The target is a META domain-containing protein from Paracoccaceae, and the sequence here may be just one domain of it. The site is a largely hydrophobic patch of beta strands with polar and charged loops beside it. The binder is a 124-residue nanobody (VHH).

Target sequence: MNRLLVTAVAMATLLPIGAGADEAPLSVWSIVAVSGTATENGAEIAFSADGHASGTSGCNRFSGAVSQQGDVLTLGPLASTRMACPEPLSSQEAAIFALLGQPLRVAVDLTTGSATLTAADGATLALQRRRQ

Starting nanobody: QVQLQESGGGLVQAGDSLRLSCAASGRTYEVNAIGWFRQAPGKEREFVAGINLFIAKTHYADFVKGRFTISRDNVKNTVYLQMNSLKPEDTAVYYCAADGTYYTVRPKEEYDYWGQGTQVTVSS

Predicted complex (target, then binder):
Amino acid sequence: MNRLLVTAVAMATLLPIGAGADEAPLSVWSIVAVSGTATENGAEIAFSADGHASGTSGCNRFSGAVSQQGDVLTLGPLASTRMACPEPLSSQEAAIFALLGQPLRVAVDLTTGSATLTAADGATLALQRRRQ
Amino acid sequence: QVQLQESGGGLVQAGDSLRLSCAASGRTYEVNAIGWFRQAPGKEREFVAGINLFIAKTHYADFVKGRFTISRDNVKNTVYLQMNSLKPEDTAVYYCAADGTYYTVRPKEEYDYWGQGTQVTVSS
Repeated sequence: MNRLLVTAVAMATLLPIGAGADEAPLSVWSIVAVSGTATENGAEIAFSADGHASGTSGCNRFSGAVSQQGDVLTLGPLASTRMACPEPLSSQEAAIFALLGQPLRVAVDLTTGSATLTAADGATLALQRRRQ
Repeated sequence: QVQLQESGGGLVQAGDSLRLSCAASGRTYEVNAIGWFRQAPGKEREFVAGINLFIAKTHYADFVKGRFTISRDNVKNTVYLQMNSLKPEDTAVYYCAADGTYYTVRPKEEYDYWGQGTQVTVSS
């Protein structure tokens, strides 16, 4: 009769259940149009209280710093994934990144849940607030 | 033009929690930031917390830092103030205020719209 004694491996996994931190909610928006052209494939941008933006162009995911001074929104350089996508997603992505690369004037309507970001040349991103 | 309605106040014991709500209605396109203020008897109305309603940027007064959280419901047109570890010194009427700018901290004189207030009383 052989008894195999298995030594228990002590796992010192301590999970910090830090749910009590004062985290501001994400502000999540669908990008529904770029300069009047309806978007495809779930383009979105989300903001967090720590000054971070993230989202998808419908092709690649992106992220960067964000700040707002008055009604002017400014993003820092975007980091993105680098998938090649077919049209119209490739052109959609280029248009979205071109707009996000410059200062944008914000107009928000809480009743409709819509917002418009407008560049100096009048080009726009149309946003709709997402329900979670 | 813009109406703000606070709710969620009440009488609680020290150490308890409360969650205040601020519902905005009317011409809400003029509402770009929400602030919470409080006024204890015989004192000036003072800033508690504020939130930018687009990028969700927040700011807190030093005296409530770590105990209070301002947030916005992603579905509802409502801003919340979660108040934990309440102290008798937190006893006040709490007001929400709305502003057409996106600044999270502003003097009370610069807010365009005010709610009626909700009483919070913290007993020993």

Numbering runs sequentially along each chain and follows no antibody scheme. All the structures and outcomes here are computed, from predicted models assessed at the interface, and none is measured.

At the start, the nanobody's F54 in CDR2 sits among the target's W29, F47, L73, V106 and nearby hydrophobic residues. CDR1 reaches the target's D109 and T111, CDR3 its G70, and the framework its R129 and R131. Every swap is in the nanobody, and each design is compared with the template, meaning the best design so far.

### Design 1: L53R and I55V

Both swaps are in CDR2, where L53 grazes the target's L110 and I55 rests against its F47 and S67. The pair is predicted to weaken binding, so the template stays. The variant has no reliable placement on the target. A charge beside leucine or a shorter side chain against F47 could be costly, but the two effects can't be separated.

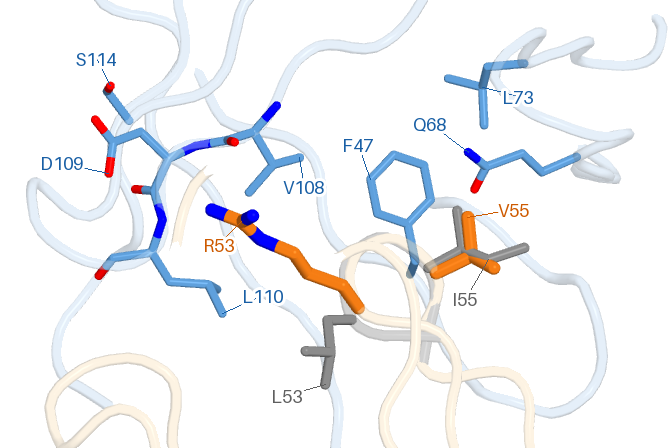
L53R and I55V laid onto the earlier pose near the target's F47, V108 and L110, with old side chains gray, new ones orange and target residues blue. These views use one predicted model apiece and draw its polar contacts as dashes; only those that persist from model to model count as bonds in the text.

### Design 2: N32Y and F54Y

N32 in CDR1 has no consistent contact, while F54 fills the target's hydrophobic pocket and hydrogen bonds to its S27 through the backbone. Predicted affinity is lower, and both swaps are dropped. No dependable complex emerges. Burying a hydroxyl at 54 may be unfavorable, though the extra bulk at 32 could matter too.

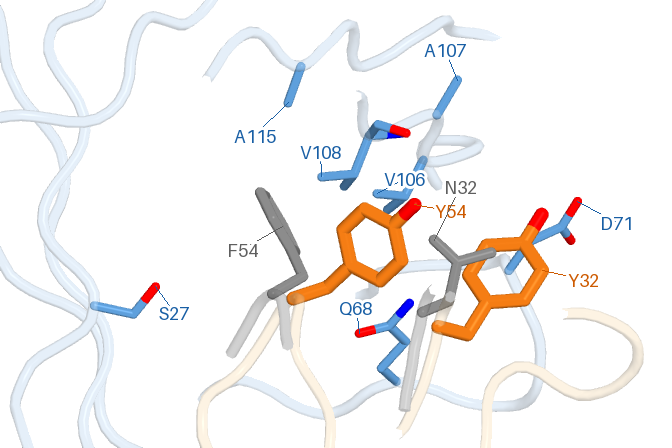
N32Y and F54Y laid onto the earlier pose, near the target's S27, Q68, V106 and V108.

### Design 3: T101R

T101 is a CDR3 residue with no lasting contact with the target. Arginine here is expected to reduce affinity and is not kept. The binding mode becomes uncertain, and the contacts don't explain why.

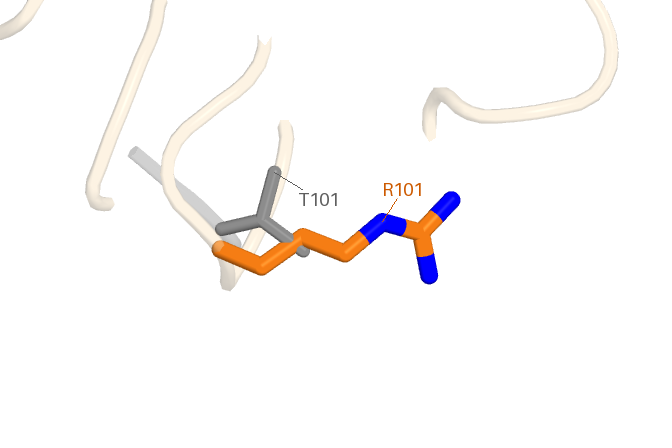
T101R, with no target residue close enough to draw.

### Design 4: I55L

This swap moves the branch point of the CDR2 side chain lying against the target's F47 and S67. The design is predicted to bind more weakly, leaving the template unchanged. It has no well-defined position on the target. Since size and hydrophobicity hardly change, this template may be sensitive to local shape.

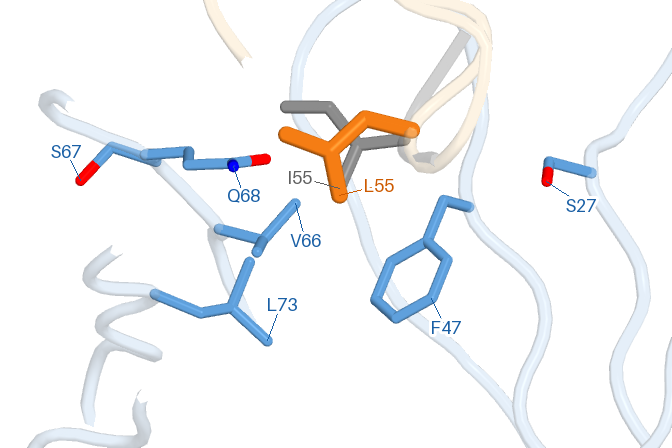
I55L beside the target's F47, S67, Q68 and L73.

### Design 5: F54L and Y102V

F54 reaches deep into the pocket, as far as the target's A115, L117 and L127, and Y102 in CDR3 leans on the target's G70. Together the swaps are predicted to strengthen binding, and this becomes the template.

L54 keeps the target's W29, F47, L73 and V106 as neighbors and adds a backbone hydrogen bond with W29 to the one with S27. V102 makes no regular contact. Elsewhere, the nanobody's A24 meets the target's L110, its D73 and N77 hydrogen bond to the target's R129, and its Y29 loosens from the target's D109. Leucine may let CDR2 seat better, although this design alone can't assign the credit.

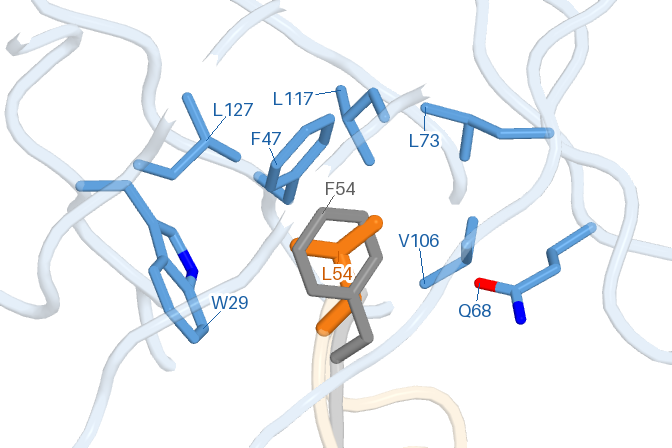
F54L among the target's W29, F47, L73, V106, L117 and L127.

### Design 6: L54F

Phenylalanine returns in place of the leucine that contacts the target's W29, F47, L73 and V106, with V102 retained. Predicted affinity is lower, so L54 stays. The model no longer settles on a pose. This isolates position 54 and suggests that leucine drives the previous gain. The ring fits in the starting design, but the smaller, more flexible side chain seems to suit the pocket better.

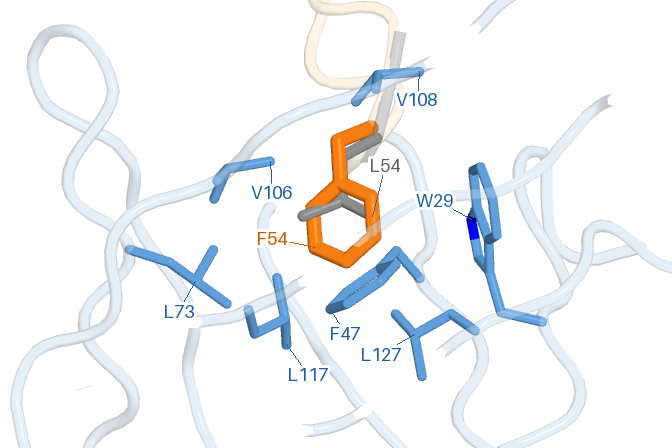
L54F surrounded by the target's W29, F47, L73, V106 and V108.

### Design 7: Y29G

Y29 in CDR1 now only brushes the target's V108 and D109. Removing its side chain leaves predicted affinity about the same, and the template keeps tyrosine. G29 still skims the target's V108, while the nanobody's A24 and D73 lose their contacts with the target's L110 and R129, respectively. Neither the ring nor those contacts seem essential here.

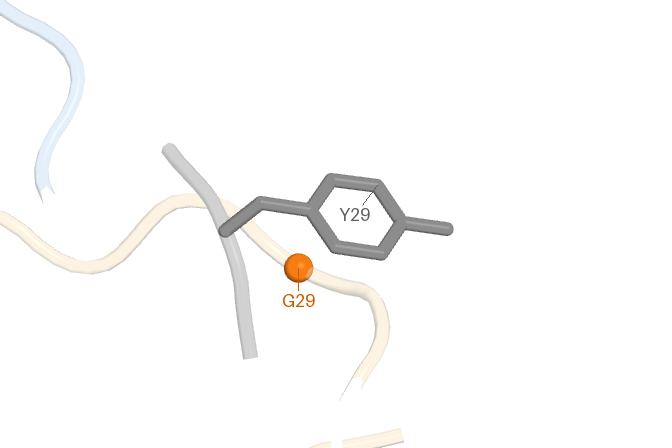
Y29G with the old binder laid onto the new pose, and no target residue near enough to draw.

### Design 8: E30I

E30 in CDR1 makes only glancing contact with the target's A107 and V108. Isoleucine is expected to enhance affinity and is carried forward. It sits against the target's A107, while the nanobody's D73 loses its backbone hydrogen bond to the target's R129. A likely benefit is taking a carboxylate away from a nonpolar stretch of strand, where it has no charged partner.

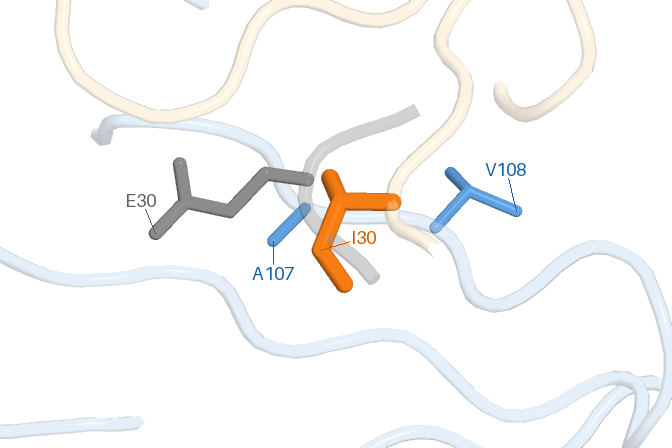
E30I next to the target's A107 and V108.

### Design 9: T28Y and I55S

T28 in CDR1 touches and hydrogen bonds to the target's D109, and I55 in CDR2 covers the target's F47. The combination is predicted to weaken binding and is discarded. Y28 has only faint contact with the target's D109 and T111, and S55 likewise with its S27, F47, S48 and A49. A hydrogen bond and a hydrophobic contact disappear together, and either could account for the result.

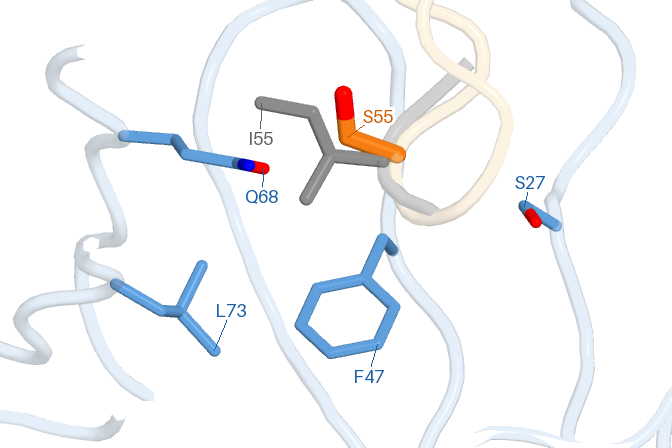
I55S near the target's S27, F47, Q68 and L73.

### Design 10: I55L

I55, still against the target's F47, is swapped for leucine again, now with I30, L54 and V102 present. Predicted affinity is essentially unchanged, and I55 remains. L55 touches the target's F47, Q68 and L73, but the wider contact brings no gain. Compared with design 4, this suggests that tolerance for a shape change depends on the rest of the interface.

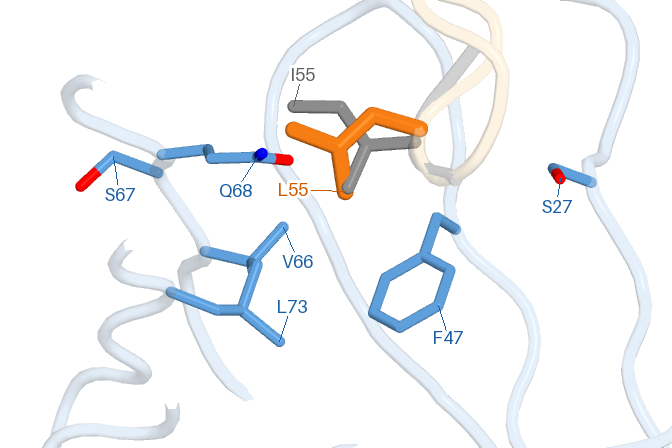
I55L in this template, beside the target's F47, Q68 and L73.

### Design 11: N52Y and L54Y

In CDR2, N52 hydrogen bonds to the target's Q68 and L54 occupies the pocket. With two tyrosines, the design is predicted to bind far more weakly, and neither is kept. No trustworthy pose is found. A large ring with a polar tip is a plausible misfit at 54, but Y52 may share the blame.

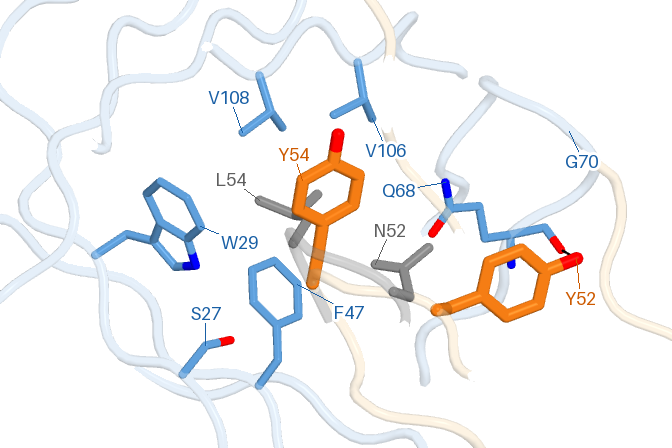
N52Y and L54Y near the target's W29, F47, Q68, G70 and V106.

### Design 12: I30Y and L54K

I30 lies against the target's A107, and L54 against its W29, F47, L73 and V106. Predicted affinity is much lower, so the template stands. Where this variant would sit is unclear. Lysine would bring a charge into a hydrophobic pocket, which is usually expensive, and tyrosine may crowd the strand beside position 30. Neither swap is tested alone.

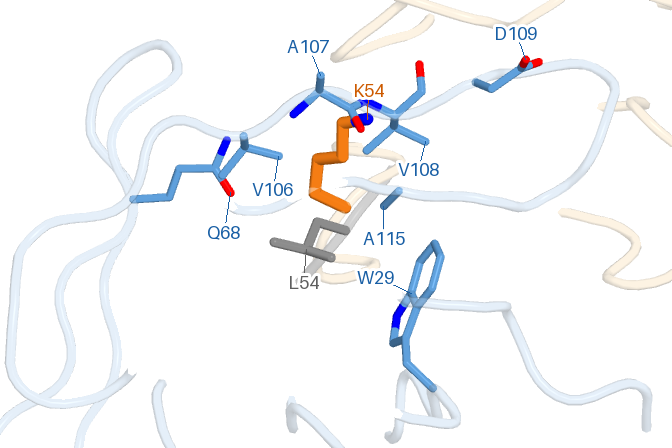
L54K laid onto the earlier pose, near the target's W29, Q68, V106 and V108.

### Design 13: N52F

This CDR2 swap removes the amide that hydrogen bonds to the target's Q68. It is expected to have little effect on affinity, and N52 stays. F52 rests against the same glutamine, while the nanobody's N77 loses its hydrogen bond and contact with the target's T111. Position 52 evidently has room for a ring, which points more toward Y54 in design 11, though tyrosine's hydroxyl at 52 is never isolated.

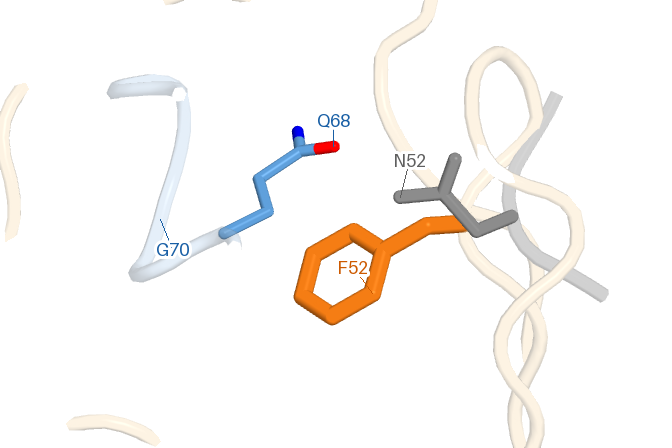
N52F beside the target's Q68 and G70.

### Design 14: I30G

Glycine replaces the CDR1 isoleucine that contacts the target's A107. The design is predicted to bind more tightly and becomes the template.

The nanobody repositions, and G30 makes a backbone-to-backbone hydrogen bond with the target's V108. The nanobody's Y29 takes over the contact with A107, and its T28 settles against the target's T111 and hydrogen bonds to that residue's backbone. Isoleucine improves on glutamate, but having no side chain probably lets the loop get close enough to pair with the strand.

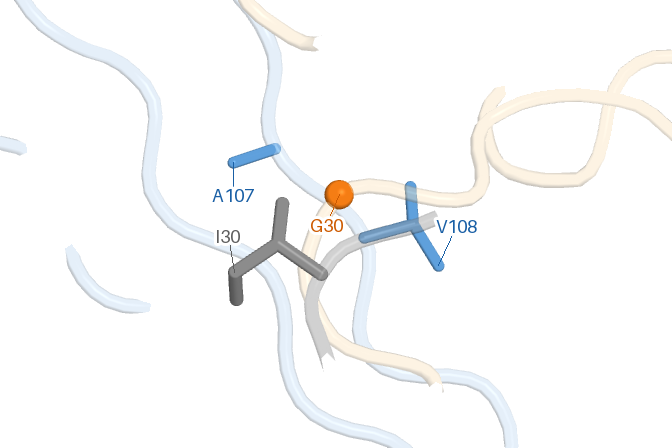
I30G alongside the target's A107 and V108.

### Design 15: L53V

L53 in CDR2 now lies against the target's V108 and L110. Shortening it to valine is expected to reduce affinity, so leucine stays.

V53 keeps both neighbors, but the nanobody moves. Its V31 gains contact with the target's L110 and its I55 with the target's S67 and Q68, while its T28 and N77 no longer rest on the target's T111. Leucine's reach may be what allows good contact here and at T111 simultaneously.

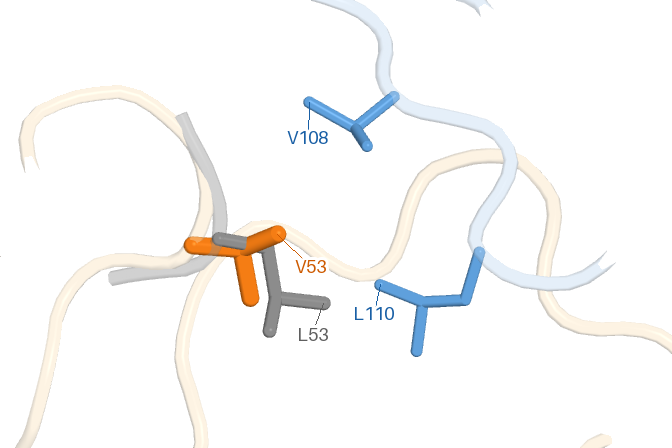
L53V against the target's V108 and L110.

### Design 16: N32F and V102R

In this template, N32 in CDR1 touches the target's V106 and hydrogen bonds to the backbone of V106 and V108. V102 in CDR3 just grazes the target's D71. These swaps are predicted to weaken binding greatly and are dropped.

F32 contacts the target's D71 and V106 but cannot replace the amide's hydrogen bonds, and R102 finds no stable partner. In the altered pose, the nanobody's N77 hydrogen bonds to the backbone of the target's L110, its Y103 meets the target's G70, and its T28 loses close contact with the target's T111. Losing the amide is a likely cost, though arginine may contribute.

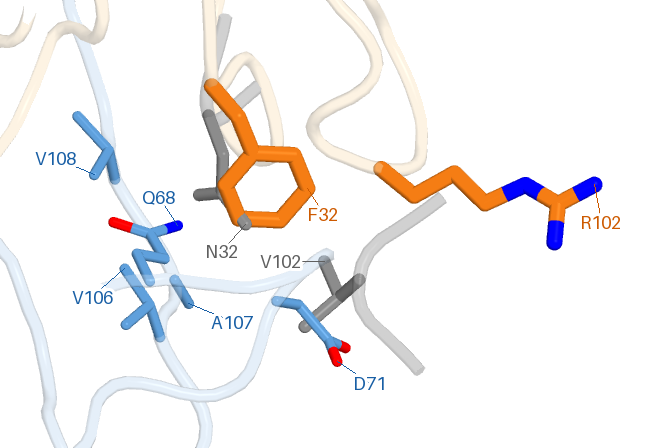
N32F and V102R near the target's Q68, D71, V106 and V108.

### Design 17: N32P

Only N32 changes, the CDR1 residue bonded to the backbone of the target's V106 and V108. Predicted affinity is lower, and asparagine is retained.

P32 touches both valines but can't donate a hydrogen bond. The nanobody slides, its G26 making backbone hydrogen bonds with the target's L110 and T111 and its R27 meeting the target's D109. Meanwhile its T28 loses its hydrogen bonds to the target's D109 and T111. The amide probably holds CDR1 in register, and proline's rigidity may also disturb the loop.

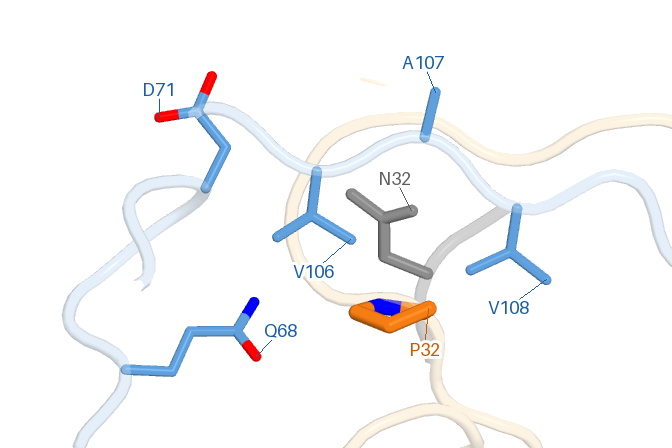
N32P near the target's V106, A107 and V108.

### Design 18: A56D

A56 in CDR2 has only slight contact with the target's S27 and A49. Aspartate is predicted to strengthen binding and is kept.

D56 lies against the target's L26 and S27 and forms a salt bridge with its R129. As the pose adjusts, the nanobody's L53 and I55 gain backbone hydrogen bonds to the target's R129 and S27, respectively, while its T28 and N77 ease away from the target's T111. The carboxylate likely helps by pairing with an arginine that also faces the nanobody's like-charged R72.

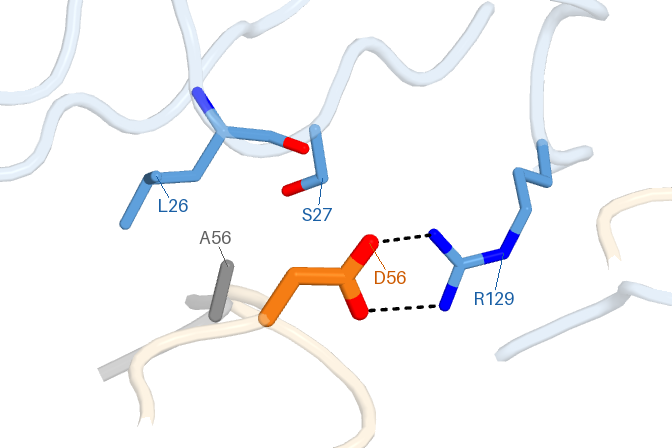
A56D beside the target's L26, S27 and R129.

### The best design and what the target wants

Design 18 is the best overall. It differs from the start by E30G, F54L, A56D and Y102V, has a confidently modelled interface, and is predicted to bind far more tightly.

Final nanobody: QVQLQESGGGLVQAGDSLRLSCAASGRTYGVNAIGWFRQAPGKEREFVAGINLLIDKTHYADFVKGRFTISRDNVKNTVYLQMNSLKPEDTAVYYCAADGTVYTVRPKEEYDYWGQGTQVTVSS

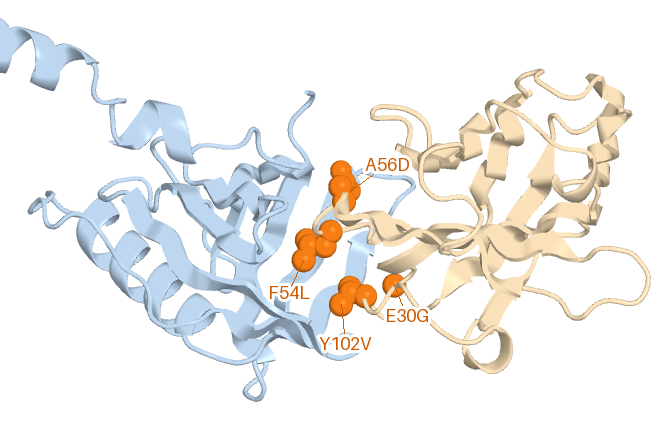
The whole final complex, with the target pale blue, the nanobody pale orange and side chains that differ from the start as orange spheres.

The predictions favor an interface carried by CDR1 and CDR2. In CDR2, they favor leucine at 54 in the pocket formed by the target's W29, F47, L73 and V106, leucine at 53 against its V108 and L110, and aspartate at 56 opposite its R129. Position 55 suits an aliphatic side chain over the target's F47, with isoleucine the most dependable. Position 52 accepts asparagine or phenylalanine.

In CDR1, they favor hydrogen bonding along the target's V106 to T111 stretch: glycine at 30 for a close backbone approach, asparagine at 32 to engage the strand's backbone, and threonine at 28 for the target's D109 and T111. CDR3 makes no firm contact in the final model, and V102 has no demonstrated benefit of its own.

The predictions argue against phenylalanine at 54, valine at 53, glutamate at 30, proline at 32 and arginine at 101. Tyrosine or lysine at 54, aromatic rings at 28, 30 or 32, arginine at 53 or 102, and smaller side chains at 55 also look best avoided, though that evidence comes only from paired swaps.